An arginine stood on a helix of the target, a Panacea domain-containing protein from Bacilli, one turn beyond a tyrosine and a phenylalanine. An 82-residue minibinder lay across this patch and the neighboring loops. Every structure here was computed, and so was every verdict on whether an edit helped or hurt binding or left it alone; nothing was measured.

Target sequence: MADVKDVANYLIYSYELKTGTKFENNELKLQKLIYFAQRESLALTGEVLFNDRIEGWKFGPVIPKLRYYIDGMYEPSDTDKLNDTEKYVINNVPE

Starting binder: MKKLSPKLIAALEKLAKKIGRPLEALQFSDNPRAQIKFLKTMTLAEFDIFLGGDGPDVKPLSEKELKKYYKIFKKIVKKYLN

Modelled complex:
Amino acid sequence: MADVKDVANYLIYSYELKTGTKFENNELKLQKLIYFAQRESLALTGEVLFNDRIEGWKFGPVIPKLRYYIDGMYEPSDTDKLNDTEKYVINNVPE
Amino acid sequence: MKKLSPKLIAALEKLAKKIGRPLEALQFSDNPRAQIKFLKTMTLAEFDIFLGGDGPDVKPLSEKELKKYYKIFKKIVKKYLN
Repeated sequence: MADVKDVANYLIYSYELKTGTKFENNELKLQKLIYFAQRESLALTGEVLFNDRIEGWKFGPVIPKLRYYIDGMYEPSDTDKLNDTEKYVINNVPE
Repeated sequence: MKKLSPKLIAALEKLAKKIGRPLEALQFSDNPRAQIKFLKTMTLAEFDIFLGGDGPDVKPLSEKELKKYYKIFKKIVKKYLN
């Protein structure tokens, strides 16, 4: 079970590695990636990646405590908080 | 990678407008292949998260409305992605 902020950090890292582009301040993209990370964890392992509730907002899924997270909170040096299984799950999320 | 067809996009936009949600609520991935896969495999429970609404500035769909719009969504997907 991971802290959802650590999941977000690794999702951004994985996205930038795969695409060769900076993630920047794309909150909607992050919230959708978070949703699909949880979906992928359930499909691959049968277990949730995190326990936070995903709410259905106007533009799609949202975890409220991650609102404004990208706005200067992403720490590139902080990508090593997940175990290998959690990293594997996130690496399978499509950009 | 193939782009989504204009006919599929127009049908999804029409549905989103009827529900009272922006088309962006049905854009799941920037990867066209992943987007097609998610459109084909979206469950009712997942459709509820994306379009049913329980956040600010949305009017939640009733269970009957959710099921009605999900059936329309599935018909659109079958017609253009089958």

The binder's second and third helices met that helical trio, the target's Y35, F36 and R39, while its loops reached the target's K29, K32 and the stretch from G56 to F59. Each round edited the best design so far, called the reference, and was compared with it.

Round 1 changed E to R at position 46, in the binder's third helix. The glutamate had hydrogen-bonded to the target's Y35, formed a salt bridge with R39 and rested against both. According to the prediction, the edit made the binder far worse at holding the target. No reliable pose emerged, probably because a positive charge now faced R39 where a negative one had paired with it.

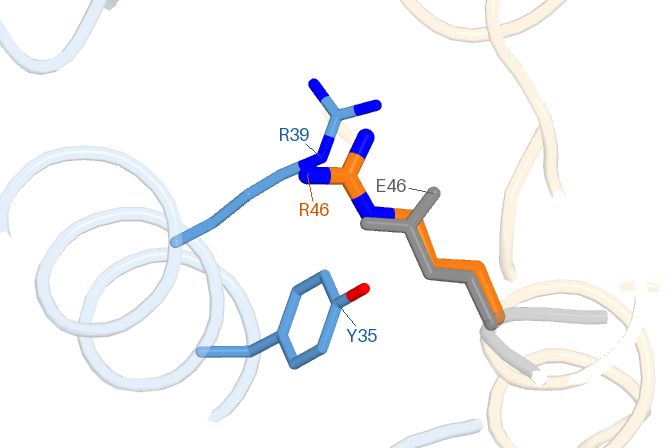
E to R at position 46 overlaid on the earlier pose, with the old side chain gray, the new one orange and the target's Y35 and R39 blue. Dashes in these pictures mark polar contacts in a single prediction; a bond that most other predictions lack is treated as absent in the text.

Round 2 changed F to R at position 50, a turn further along, where the ring had nestled among the target's Y35, F36 and P61. With this arginine built in, the target was expected to find the binder a far looser partner. The complex could not be placed with confidence. Burying charge is costly, and this largely nonpolar patch probably offered little compensation.

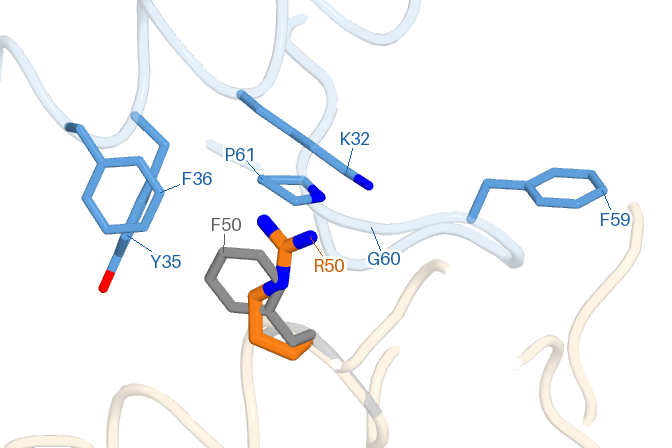
F to R at position 50 overlaid on the earlier pose, near the target's Y35, F36 and P61.

Round 3 changed G to L at position 55, a loop residue whose backbone had hydrogen-bonded to that of the target's G56. Carrying leucine, the binder formed a predicted interaction far weaker than that of the reference. Its pose was uncertain. The loop may have needed glycine's backbone freedom, or lacked room for a side chain.

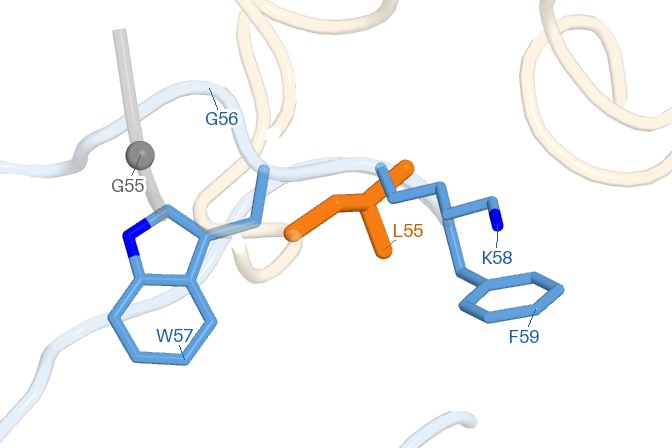
G to L at position 55 overlaid on the earlier pose, beside the target's G56 through F59.

Round 4 combined S to T at position 29 with E to P at position 46. The loop serine had only grazed the target's P94 and E95, while the glutamate had engaged Y35 and R39. The pair sharply lowered computed affinity and left no dependable pose. Proline removes the acid and tends to disrupt helices, making it the likelier cause, though neither edit was tested alone.

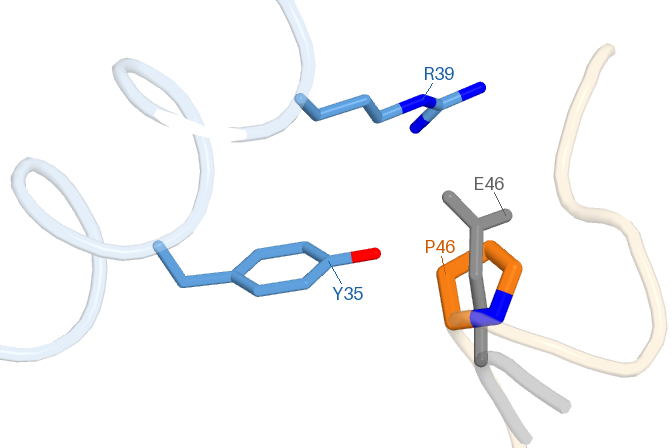
E to P at position 46, with the target's Y35 and R39.

Round 5 made two loop edits, R to Y at position 21 and A to V at position 25. The arginine had hydrogen-bonded to the target's backbone at W57 and K58, and the alanine had touched the target's F59. In simulations of the complex, the variant was predicted to bind less favorably than the reference. Without a trustworthy pose, lost hydrogen bonds could not be distinguished from crowding near F59.

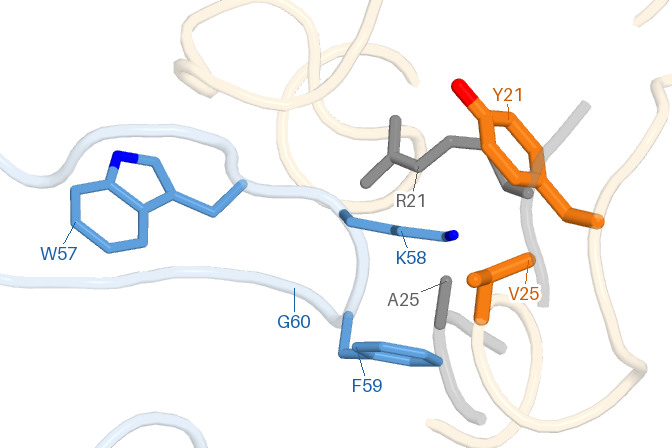
R to Y at position 21 and A to V at position 25, with the target's W57 through G60.

Round 6 changed I to M at position 49, in the third helix, where isoleucine had leaned on the target's P61. By the prediction, the binder became about as good at holding the target as before. Methionine kept P61 and reached the target's I54, E55 and G56, but the binder's R21 lost contacts with W57 and K58. Gains and losses may have cancelled, and the starting design remained the reference.

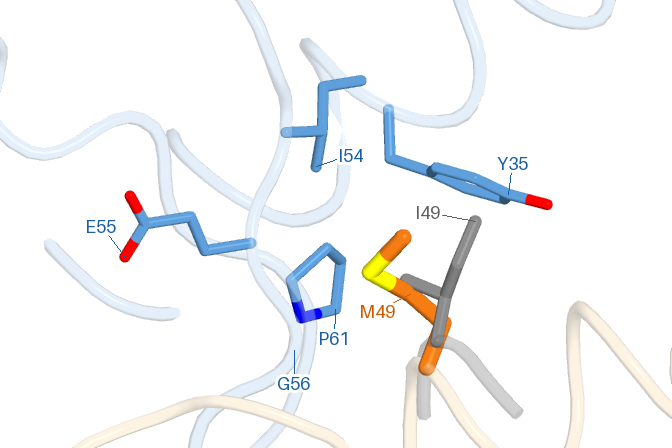
I to M at position 49, with the target's I54, E55, G56 and P61.

Round 7 changed F to Y at position 38, in the second helix, where the ring had lain against the target's F36, R39 and P94. Given this edit, the target was predicted to find the binder a tighter partner, and the variant became the reference. Tyrosine itself contacted only F36, while the binder's M42 also met that ring and its E24 reached the target's L28 and F59. The added hydroxyl showed no hydrogen bond to the target, so the gain may have come from neighbors settling differently.

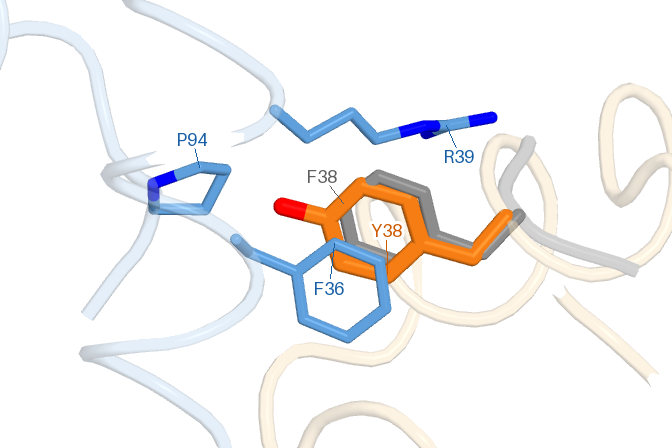
F to Y at position 38, with the target's F36, R39 and P94.

Round 8 changed E to D at position 46, shortening the acid that had bonded to the target's Y35 and R39. With aspartate, the binder's modelled interaction was stronger than that of the reference, and the edit was carried forward. The hydrogen bond and salt bridge both survived. The binder's Y38, I49 and F50 gained packing against the target's P94, P61 and K32, respectively, suggesting that a shorter acid let the surrounding surfaces fit more closely.

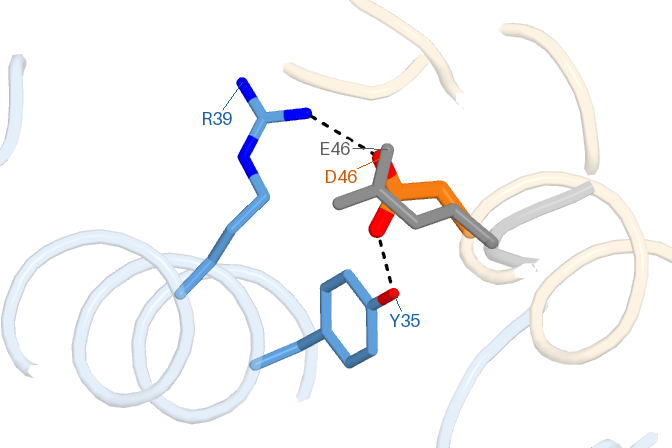
E to D at position 46, with the target's Y35 and R39.

Round 9 paired N to D at position 31 with D to K at position 46. The loop asparagine had brushed the target's E95, and the aspartate had held Y35 and R39. Together the edits greatly reduced predicted affinity, and no convincing pose was found. Each could have brought like charges together, but the arginine of round 1 pointed to the lysine as the main suspect.

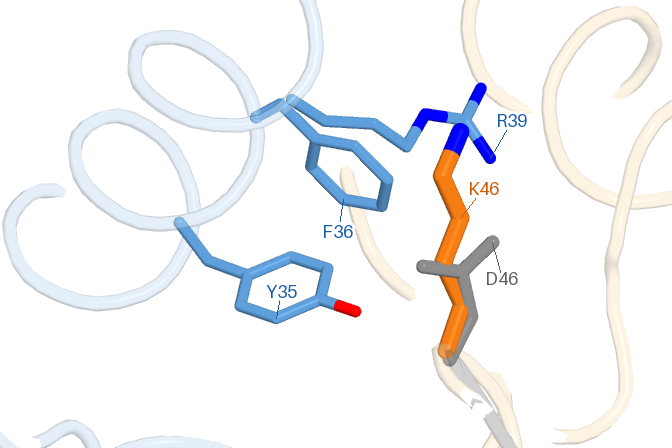
D to K at position 46 overlaid on the earlier pose, with the target's Y35, F36 and R39.

Round 10 changed S to V at position 29 and L to M at position 51. The serine had scarcely reached the target's E95, and the leucine, in the third helix, had made no lasting contact. In simulations, this variant was predicted to bind more favorably than the reference, which it replaced. Valine packed against E95, while methionine still had no steady partner. The binder's Y38 now hydrogen-bonded to the backbone of the target's P94, and its D57 met the target's W57. Added packing by valine was a plausible reason, but the two edits were never separated.

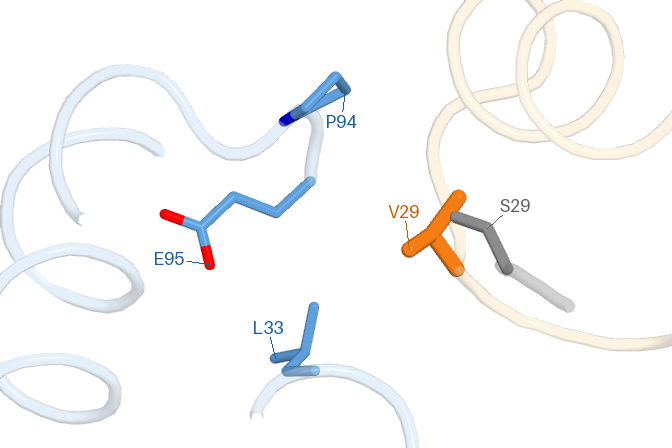
S to V at position 29, with the target's L33, P94 and E95.

Round 11 joined D to E at position 30 with Y to A at position 38. The loop aspartate had formed a salt bridge with the target's K29, and the tyrosine had engaged F36 and P94. The prediction was that these edits left the binder worse at holding the target. Glutamate kept the bridge, whereas alanine retained only F36, so the missing ring and hydroxyl seemed the more probable cause.

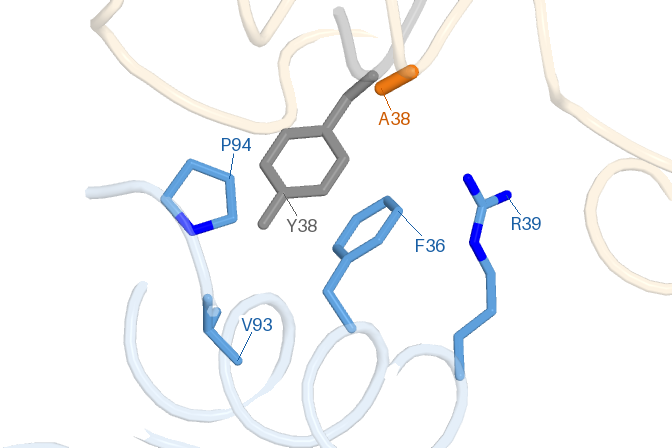
Y to A at position 38, with the target's F36, R39, V93 and P94.

Round 12 restored two starting residues, Y to F at position 38 and D to E at position 46. Tyrosine had contacted the target's F36 and P94, and aspartate its Y35 and R39. With both put back, the target was expected to find the binder a much looser partner. Glutamate kept the polar bonds, but phenylalanine lost P94, and the binder's I49 and F50 gave up some packing. This agreed with rounds 7 and 8, and suggested that these positions shaped their neighbors' fit.

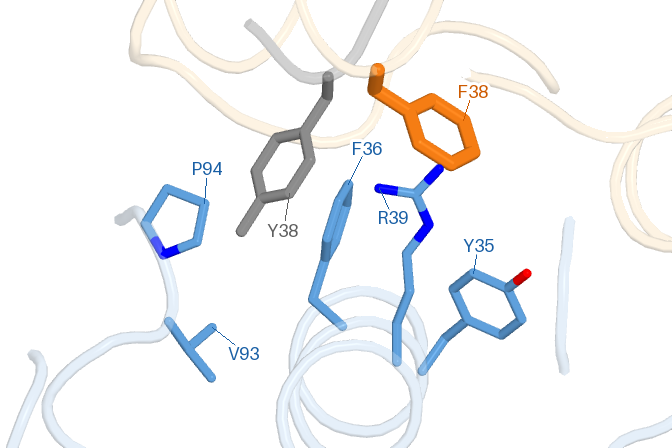
Y to F at position 38, with the target's Y35, F36, R39 and P94.

Round 13 changed T to W at position 41, in the second helix, where both backbone and side chain had hydrogen-bonded to the target's R39. Bearing tryptophan, the binder made a weaker computed interaction than the reference did. The large ring spread over the target's F36, R39, E40 and A43, but both hydrogen bonds vanished, as did the one from the binder's Y38 to P94. Broader contact apparently did not repay those losses.

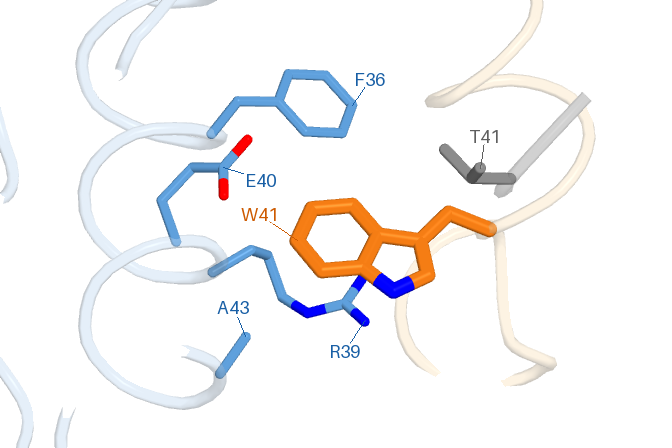
T to W at position 41, with the target's F36, R39, E40 and A43.

Round 14 changed G to A at position 55, adding a methyl group where the binder's backbone had paired with the target's G56. The effect was to lower predicted affinity. Alanine kept that bond and touched the target's W57, but the binder's D57 and V58 lost their contact with it, and D57 no longer bonded to the target's K58 backbone. Together with the larger penalty for leucine, this suggested that even a small side chain disturbed the loop.

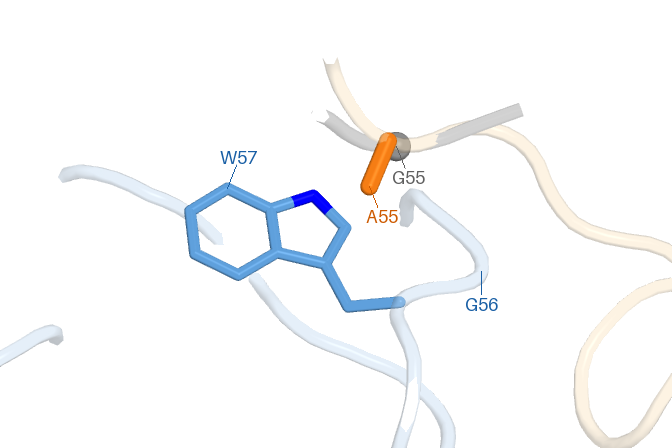
G to A at position 55, with the target's G56 and W57.

Round 15 combined E to V at position 24 with A to W at position 45. The loop glutamate had touched the target's F59 and bonded through its backbone to K32; the alanine, in the third helix, had just skimmed Y35. The simulated variant was expected to bind far less favorably than the reference. Tryptophan contacted the target's Y35, Q38, R39, L42 and I54, but the pose shifted. The binder's V24 and Q27 lacked the backbone bonds to K32, and its P22 and A25 left F59. The bulky ring may have levered the binder out of place, though valine could have contributed.

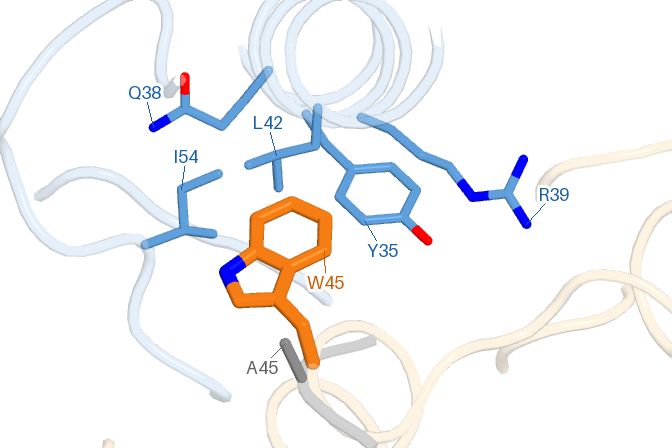
A to W at position 45, with the old binder overlaid on the new pose beside the target's Y35, Q38, R39, L42 and I54.

Round 16 changed Y to R at position 38, replacing the ring that had lain on the target's F36 and bonded to the P94 backbone. According to the prediction, the binder held the target less well. Arginine still touched both residues but lost the hydrogen bond and brought positive charge near the target's R39, which lost its bond to the binder's T41 side chain. Repulsion was a likely contributor.

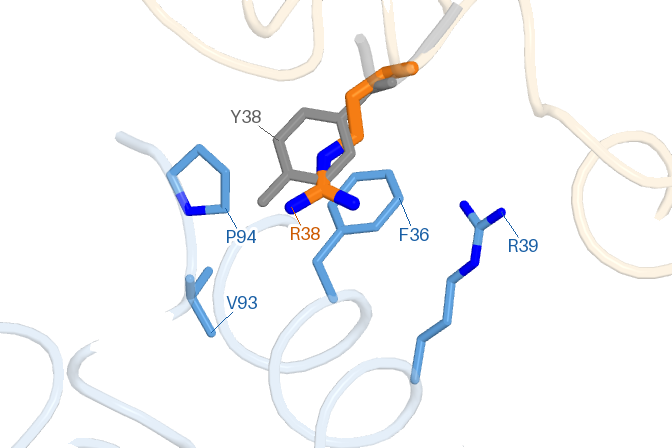
Y to R at position 38, with the target's F36, R39, V93 and P94.

Round 17 changed P to L at position 22, a loop residue that had rested on the target's K58 and F59. With leucine engineered in, the target was predicted to find the binder a far looser partner. Leucine kept both contacts, so local packing did not explain the drop. Elsewhere, the binder's E24, Y38 and V58 each lost an interaction, perhaps because proline's rigidity had helped position the interface.

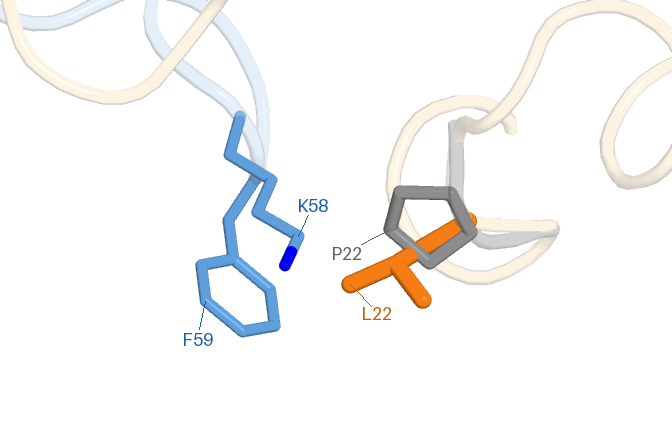
P to L at position 22, with the target's K58 and F59.

The best design was therefore the reference from round 10, predicted to bind far better than the start, with a confidently modelled interface. It carried S to V at position 29, F to Y at position 38, E to D at position 46 and L to M at position 51.

Final binder: MKKLSPKLIAALEKLAKKIGRPLEALQFVDNPRAQIKYLKTMTLADFDIFMGGDGPDVKPLSEKELKKYYKIFKKIVKKYLN

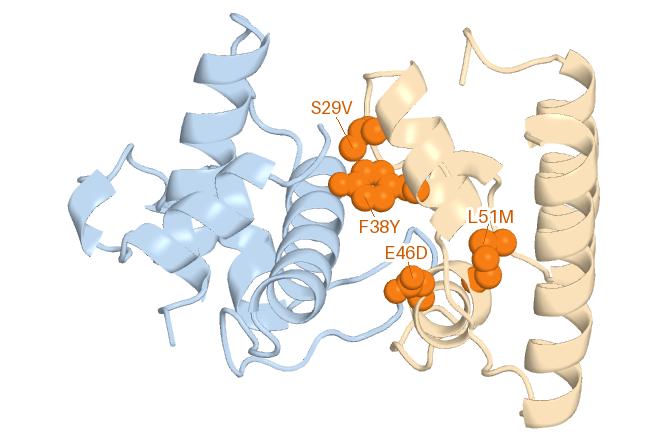
The whole final complex, with the target pale blue, the binder pale orange and side chains that differ from the start as orange spheres.

The predictions favored a binder fitted closely around the target's Y35, F36 and R39. That meant an acid at binder position 46, preferably aspartate, to bond with Y35 and R39; phenylalanine at 50 against the aromatic patch; a small hydrogen-bonding threonine at 41; and tyrosine at 38 to span the target's F36 and P94. In the binder's loops they favored proline at 22 and glycine at 55, beside the target's G56 to F59 stretch. Valine at 29 and methionine at 51 were supported only as a pair, and position 49 accepted either isoleucine or methionine. They disfavored positive charge at 38, 46 or 50, a side chain at 55, and tryptophan at 41 and probably 45, where touching more of the target came with the loss of existing hydrogen bonds.